Changing an antibody Fv against HypC

The target was the hydrogenase assembly protein HypC from Candidatus Komeilibacteria.

Target sequence: MCFTIPRKIVSVHGTVAVLEDGTEADIEGIPGCRPDDYLFVTSGIAIERIDKDDGDASRRLIKKTYVEISNRN

Starting heavy chain (HC) and light chain (LC), each numbered sequentially: VH: EVQLQQFGAELVKPGASVKISCKASGYTFTDYGMDWVKQSHGKSLEWIGDIWPSNGYTVYNQKFKGKATLTVDKSSSTAYMELRSLTSEDTAIYYCARYDGTDLDHWGQGTSVTVSS VL: DIVMTQSPSSLSVSAGEKVTMSCKSSQSLTYSIEGINRLAWYQQKPGQPPKLLISGASTRYSGVPDRFTGSGSGTDFTLTISSVQAEDLAVYYCQNNRGPPLTFGAGTKLELK

Predicted structure:
Amino acid sequence: MCFTIPRKIVSVHGTVAVLEDGTEADIEGIPGCRPDDYLFVTSGIAIERIDKDDGDASRRLIKKTYVEISNRN
Amino acid sequence: EVQLQQFGAELVKPGASVKISCKASGYTFTDYGMDWVKQSHGKSLEWIGDIWPSNGYTVYNQKFKGKATLTVDKSSSTAYMELRSLTSEDTAIYYCARYDGTDLDHWGQGTSVTVSS
Amino acid sequence: DIVMTQSPSSLSVSAGEKVTMSCKSSQSLTYSIEGINRLAWYQQKPGQPPKLLISGASTRYSGVPDRFTGSGSGTDFTLTISSVQAEDLAVYYCQNNRGPPLTFGAGTKLELK
Repeated sequence: MCFTIPRKIVSVHGTVAVLEDGTEADIEGIPGCRPDDYLFVTSGIAIERIDKDDGDASRRLIKKTYVEISNRN
Repeated sequence: EVQLQQFGAELVKPGASVKISCKASGYTFTDYGMDWVKQSHGKSLEWIGDIWPSNGYTVYNQKFKGKATLTVDKSSSTAYMELRSLTSEDTAIYYCARYDGTDLDHWGQGTSVTVSS
Repeated sequence: DIVMTQSPSSLSVSAGEKVTMSCKSSQSLTYSIEGINRLAWYQQKPGQPPKLLISGASTRYSGVPDRFTGSGSGTDFTLTISSVQAEDLAVYYCQNNRGPPLTFGAGTKLELK
């Protein structure tokens, strides 16, 4: 099972978003994407957009959970 | 009021480079992309590429890779395009345009670049 | 690259007439589930930069008169001016904003008789 974390947009041009890790996502079905927003991406396709504030908060929660899991092992 | 200020004309020699500017006002410069578009005399519009001032990330039309370089100066809200190795094929009007992620919703007046041999 | 083909290349009409111009894309610009159309229309008056006229194939940009109507989907799009005014003298460009790259048609020039 893949644990999906939201990834930050750094560029938008047409139906392509470039993410912070250098990979691309297809945003054809998600209007209004802008840098600093976050995307949930599955198999290169954007499935949900989260604005900067909500994405930052979600990212902090996921990172905290990962650290807690890692410390148990 | 959104404004994109470009200067009107550049006369340059073949083989030289030119750097043209686009000063933005009336909006938060880092909230939008800045695109560049070429219009040759009597020809259609060609998208050159965009730059996002917030992070400097730049995407080019493959046709213009190696010809154009896009940069920004956030402190002056100014976008720049440098054209290198100029030839007569580069003679055109060059527009900057604000990119909202979908459309080019505001355009500068254009800079006319003339490459004379 | 998505090729944008506009027709006719020019139109000459009298003020008050209805005009229709065509824009065809080499690939669909419509996201079928939501009906999102990734096509824009621009108006360029003589000596001026282009100006955004229609977003999303059919949505007039702020300040655009009601006489301008965009329609179509898939690969076939239309711009209609219901009653041409003197100030409508311009070249009209359609643009693929599905990209990349973003591409423009060659334009339709509207002239008044």

All structures and outcomes here are predictions from a structural model, plausible but untested by experiment.

For the first mutant, LC R98→L, predicted binding deteriorated sharply. The arginine, in CDR-L3, had formed a salt bridge with target E28 and lain against target T15, which its backbone also hydrogen-bonded. The mutant could not be placed reliably. Leucine cannot pair with a carboxylate, so the missing salt bridge was a likely cause.

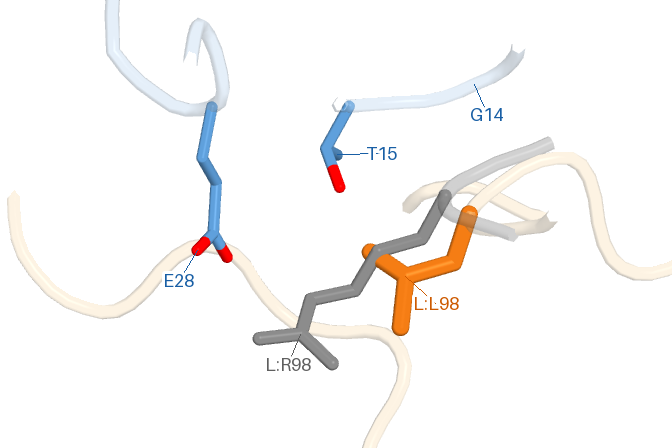
LC R98→L near target G14, T15 and E28, with the old side chain gray, the new one orange and the target blue. The close-ups each come from a single predicted structure, whose polar contacts are dashed; some don't hold up in repeat predictions, and the text doesn't count them.

Against the incumbent, still the starting design, HC S54→R with LC I36→N and R98→L was predicted to make a far poorer binder. HC S54 had grazed target P35, and LC I36 had rested on target G29 and P31. No dependable pose emerged. Since R98→L had been so costly alone, the other changes could not be judged.

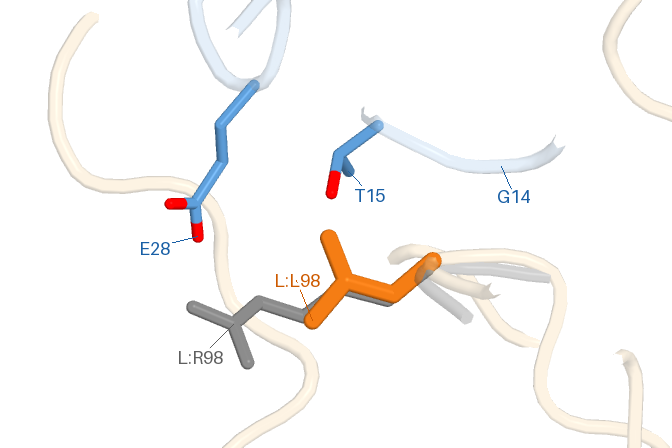
LC R98→L, laid onto the earlier design's pose, near target G14, T15 and E28.

HC Y57→F produced much weaker predicted binding. This CDR-H2 tyrosine had covered target V10, S11 and V18 on the strands, and the mutant had no trustworthy pose. Only a hydroxyl was removed, and it had no identified hydrogen bond to the target, so the contacts did not explain the loss.

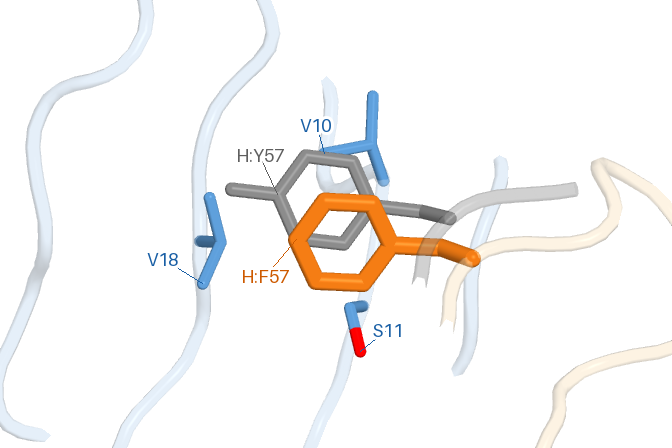
HC Y57→F beside target V10, S11 and V18.

Together, HC Y99→F, LC Y31→W and LC I36→M greatly decreased the modelled affinity. HC Y99 had lain against target H13 and hydrogen-bonded to the backbone of target G14, while the two CDR-L1 residues had covered target E28, G29 and P31. With the pose uncertain, no single change could be blamed.

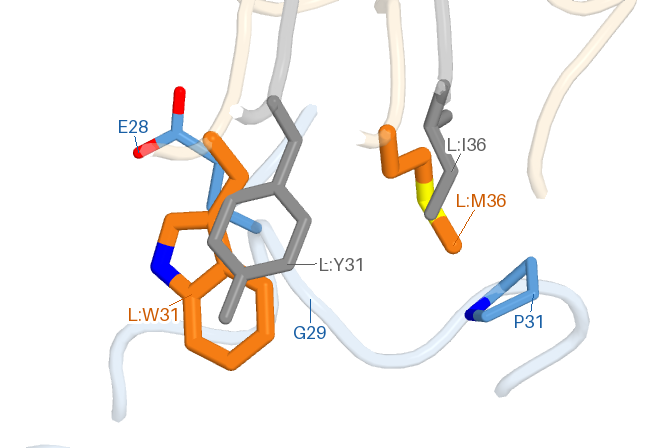
LC I36→M and Y31→W near target E28, G29 and P31.

Following HC Y99→T, predicted binding was reduced, and the pose was again unreliable. Threonine is much shorter than tyrosine and probably could not reach from CDR-H3 to cover target H13.

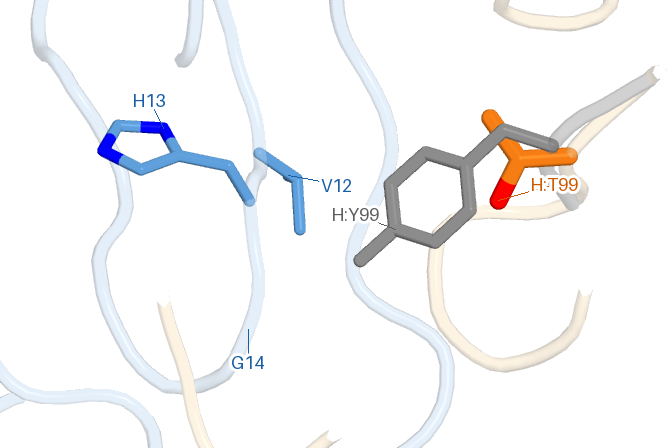
HC Y99→T, laid onto the earlier design's pose, near target V12, H13 and G14.

For HC T58→A, HC D103→Y and LC Y31→S, the model reported improved binding, and this mutant became the incumbent. Neither HC position touched the target steadily, before or after. LC S31 only brushed target E28, where tyrosine had covered E28 and G29. LC I36 also left target G29 and P31, and LC R38 lost its hydrogen bond to the backbone of target I27. These losses did not explain the gain, which belonged to the three changes as a group.

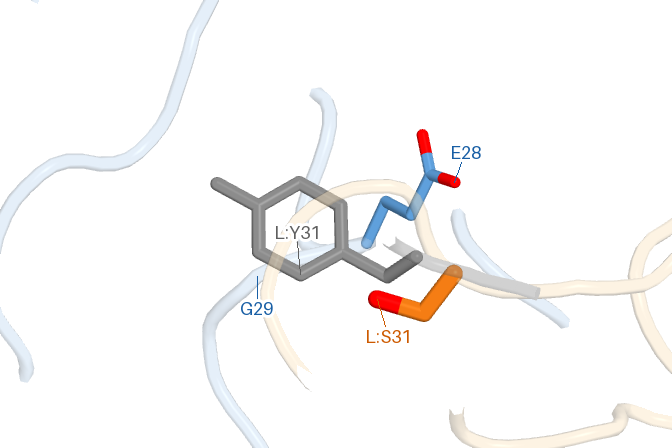
LC Y31→S beside target E28 and G29.

For the HC G101→R mutant, binding probably deteriorated. Glycine had skimmed target V12 and G14, whereas arginine pressed against V12 and hydrogen-bonded to the backbone of target G14, G32 and C33. However, the backbone of neighbouring HC D100 lost its bond to target R34. Fitting a large residue here may have distorted CDR-H3 at a cost the new contacts did not repay.

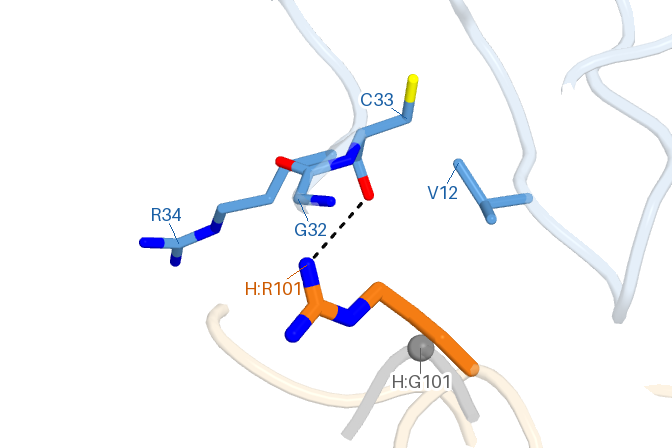
HC G101→R among target V12, G32, C33 and R34.

Against the incumbent, HC D31→E, HC N55→F and LC R38→Y were predicted to leave binding about the same, and were not adopted. HC E31 lost the backbone hydrogen bond to target R34. HC F55 exchanged a bond to the backbone of target V10 for contact with target K8, V10 and D36. LC Y38 touched target G14 as well as T15. With hydrogen bonds also shifting elsewhere, gains and losses may have cancelled.

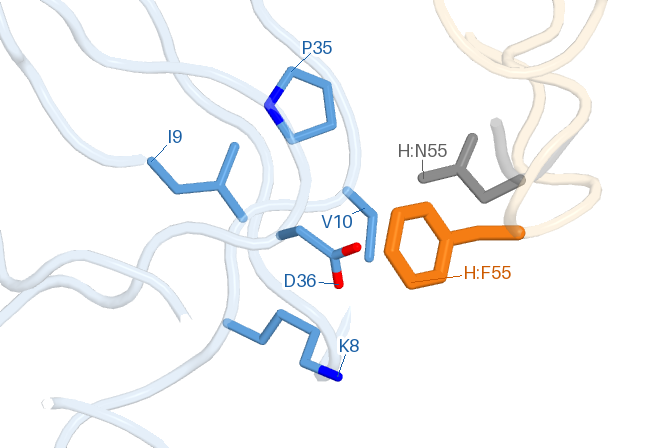
HC N55→F near target K8, I9, V10, P35 and D36.

HC Y57→Q, HC D100→M and LC R98→S produced far weaker predicted binding, with no credible pose. The mutant gave up both the ring over target V10 and V18 and the charge facing target E28. It also altered the residue whose backbone held target R34. Any of these could have contributed.

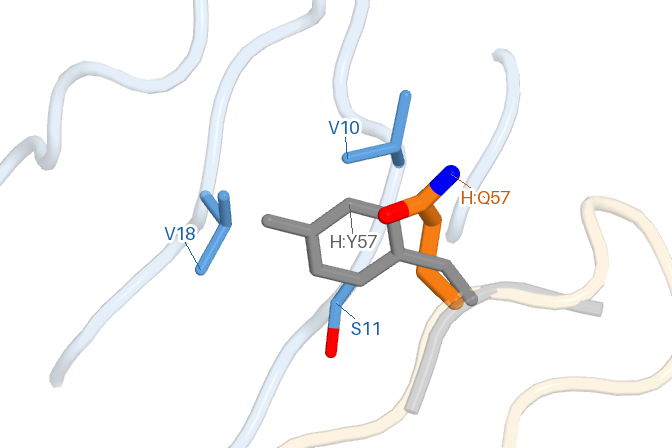
HC Y57→Q, laid onto the earlier design's pose, near target V10, S11 and V18.

The combination of HC Y57→R, HC D100→S and LC R98→L greatly decreased the computed affinity and left the pose unresolved. An arginine over the target's valines was unlikely to replace an aromatic ring, and leucine again offered target E28 no charge.

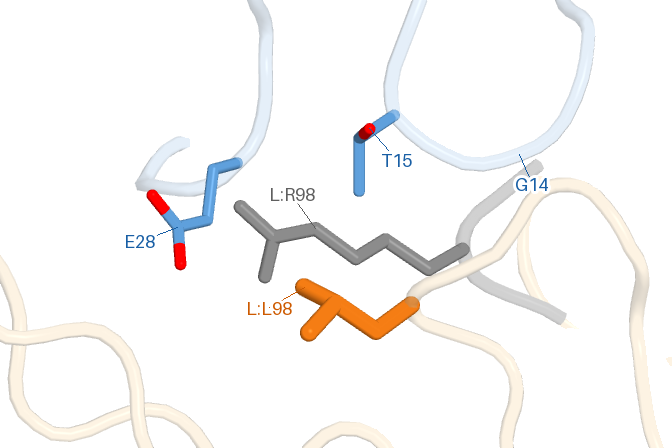
LC R98→L near target G14, T15 and E28.

Following LC P100→D, modelled binding was reduced. The CDR-L3 proline had sat against target V16, while aspartate merely grazed target H13. A carboxylate is a poor partner for valine, and proline may also have held the loop in a useful shape.

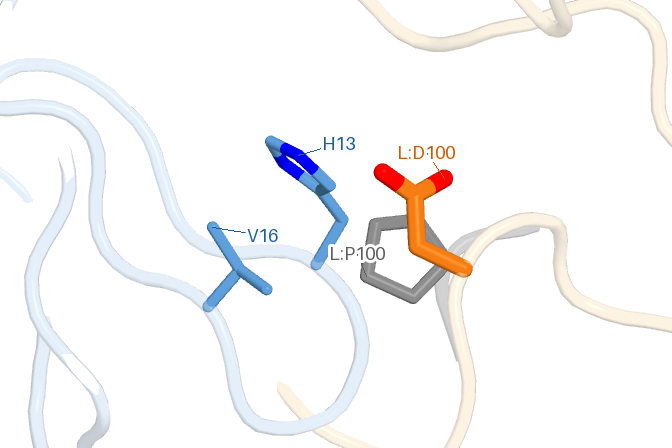
LC P100→D beside target H13 and V16.

For HC S54→R, HC N55→R and LC R38→G, the model reported severely impaired binding and no settled pose. The changes removed the asparagine bonded to the backbone of target V10 and the LC side chain touching target T15. Two new arginines near target K8 might also have been repelled, though the effects could not be separated.

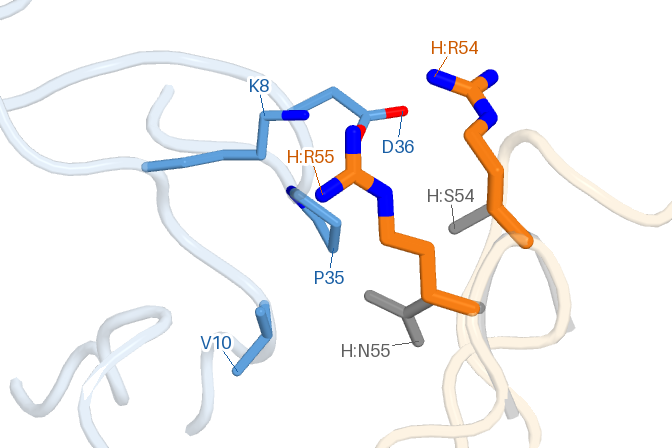
HC N55→R and S54→R, laid onto the earlier design's pose, near target K8, V10, P35 and D36.

For the mutant with HC Y99→Q, LC S32→H and LC P100→I, binding probably deteriorated. HC Q99 only skimmed target V12 and H13, and LC I100 touched H13 instead of V16. LC H32 kept its backbone bond to target E28 and added contact there. Losing the ring and the proline plausibly outweighed this, in line with the earlier single changes.

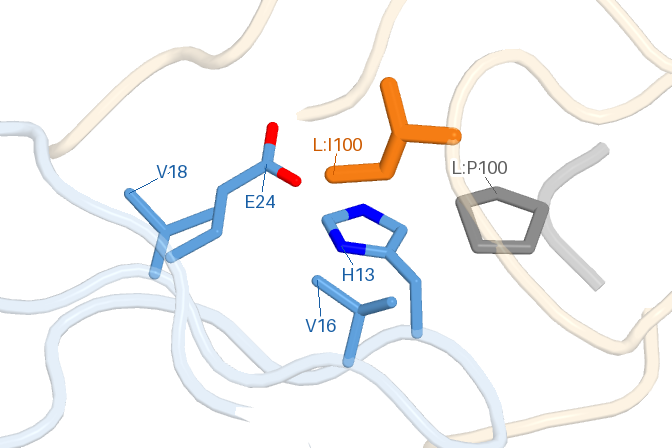
LC P100→I near target H13, V16, V18 and E24.

Against the incumbent, HC D100→Q, LC S31→M and LC R38→N were predicted to make a poorer binder. LC M31 reached target E28 and G29, but LC N38 scarcely met target T15 and HC Q100 lost the bond to target R34. That bond had come from the backbone, so aspartate may have helped by shaping the loop.

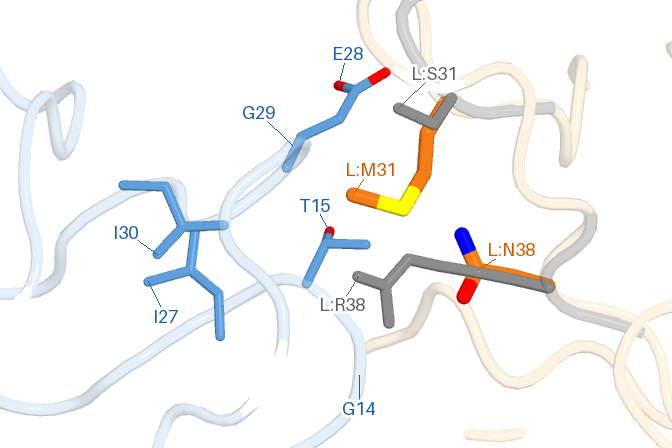
LC S31→M and R38→N near target G14, T15 and I27 to I30.

HC D100→L, LC G99→K and LC P100→A produced weaker predicted binding. HC L100 also lost the bond to target R34. LC K99 brushed target H13 and V16 where glycine had brushed T15, and LC A100 touched H13 rather than V16. LC R98 lay less closely against target T15, suggesting that CDR-L3 had shifted, and new CDR-L1 contacts with target E28 did not appear to compensate.

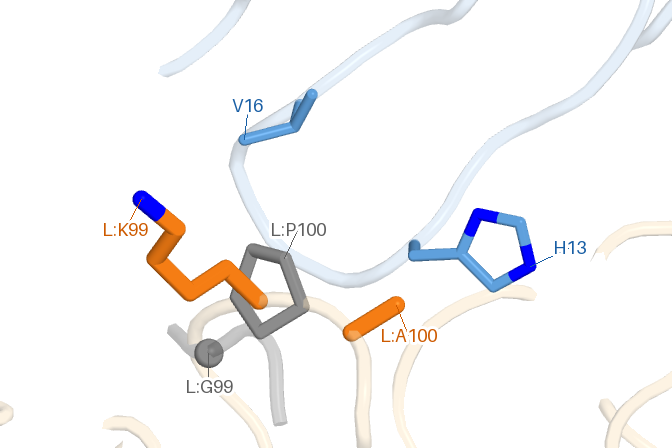
LC P100→A and G99→K near target H13 and V16.

On its own, LC R38→Y increased the modelled affinity, and the mutant became the incumbent. The ring lay against target G14 and T15, where arginine had touched only T15, and its flat face may suit the exposed backbone at a glycine. HC G101 gained a backbone bond to target G14 and LC S31 a bond to target E28. HC W52 and Y99 lost their bonds to the target backbone, and HC Y57 left target S11. In hindsight, HC D31→E and N55→F had probably offset this benefit between them.

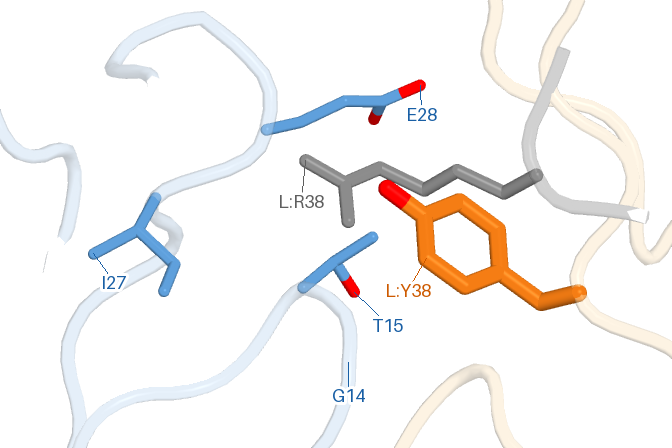
LC R38→Y near target G14, T15, I27 and E28.

Following HC V59→L, HC L104→M and LC T30→L, predicted binding was enhanced, and all three were carried forward. HC L59 touched target H13 as valine had, and the other two positions had no steady target contact. Elsewhere, HC Y57 regained target S11, while LC E34 met target E28 and hydrogen-bonded to the backbone of target G29. HC W47, HC N55 and LC S32 each lost a contact. The benefit may have been indirect and could not be assigned to one change.

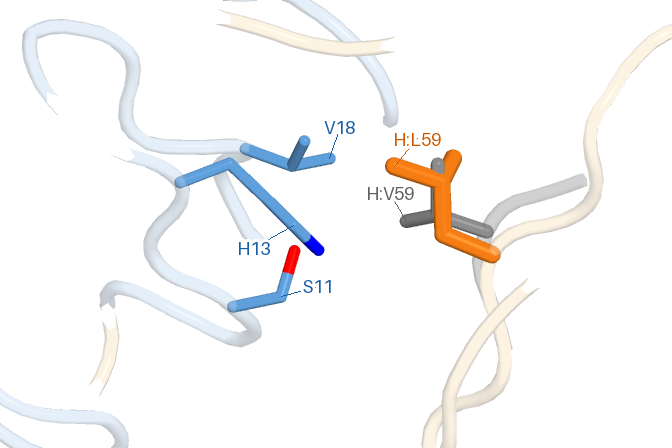
HC V59→L near target S11, H13 and V18.

For the reversion LC Y38→R, the model reported impaired binding. Arginine now touched both target G14 and T15, so reach alone did not explain the preference for tyrosine. LC S32 and I33 gained backbone bonds to target E28, but LC E34 lost its contact with E28 and LC R98 lay less closely against T15. The ring may have supported a better arrangement of its neighbours.

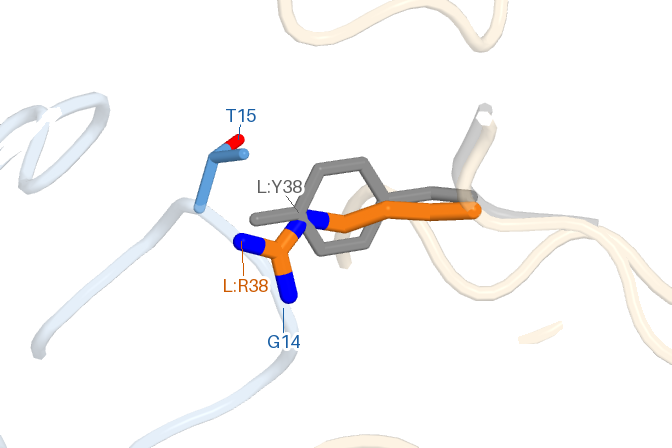
LC Y38→R beside target G14 and T15.

The best design therefore carried HC T58→A, V59→L, D103→Y and L104→M with LC T30→L, Y31→S and R38→Y. It was predicted to bind far better than the start, although its interface was modelled with only moderate confidence.

Final sequences: VH: EVQLQQFGAELVKPGASVKISCKASGYTFTDYGMDWVKQSHGKSLEWIGDIWPSNGYALYNQKFKGKATLTVDKSSSTAYMELRSLTSEDTAIYYCARYDGTYMDHWGQGTSVTVSS VL: DIVMTQSPSSLSVSAGEKVTMSCKSSQSLLSSIEGINYLAWYQQKPGQPPKLLISGASTRYSGVPDRFTGSGSGTDFTLTISSVQAEDLAVYYCQNNRGPPLTFGAGTKLELK

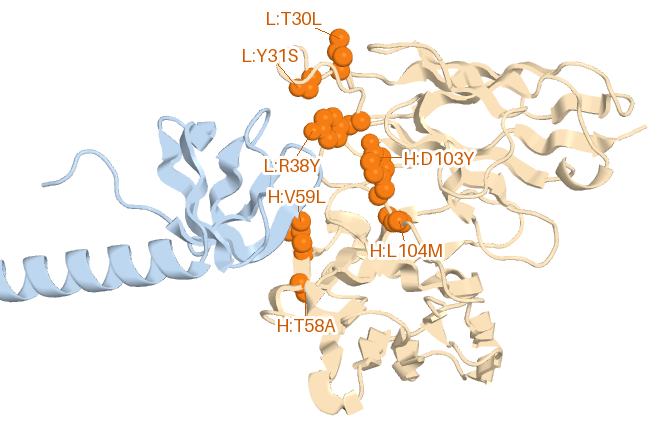
The final complex, with the target pale blue, the binder pale orange and the side chains that differ from the start as orange spheres.

The predictions favored a binder that covered the target from V10 to V18 while holding E28 and R34. The clearest preferences were arginine at LC 98 for the salt bridge to target E28, and tyrosine at HC 57 over target V10, S11 and V18, where even phenylalanine fared badly. They also favored tyrosine at HC 99 against target H13, tyrosine at LC 38 against target G14 and T15, and proline at LC 100 against target V16. HC D50, W52 and N55 contributed contacts with target H13, P35 and V10 respectively, but were never tested alone.

Glycine at HC 101 was preferred to arginine, and aspartate at HC 100 seemed worth keeping for its backbone bond to target R34, though it was only changed in combination. The predictions argued against removing the charge opposite target E28, shrinking the rings around target H13 to T15, or adding bulk to CDR-H3 at G101 simply to make more contacts.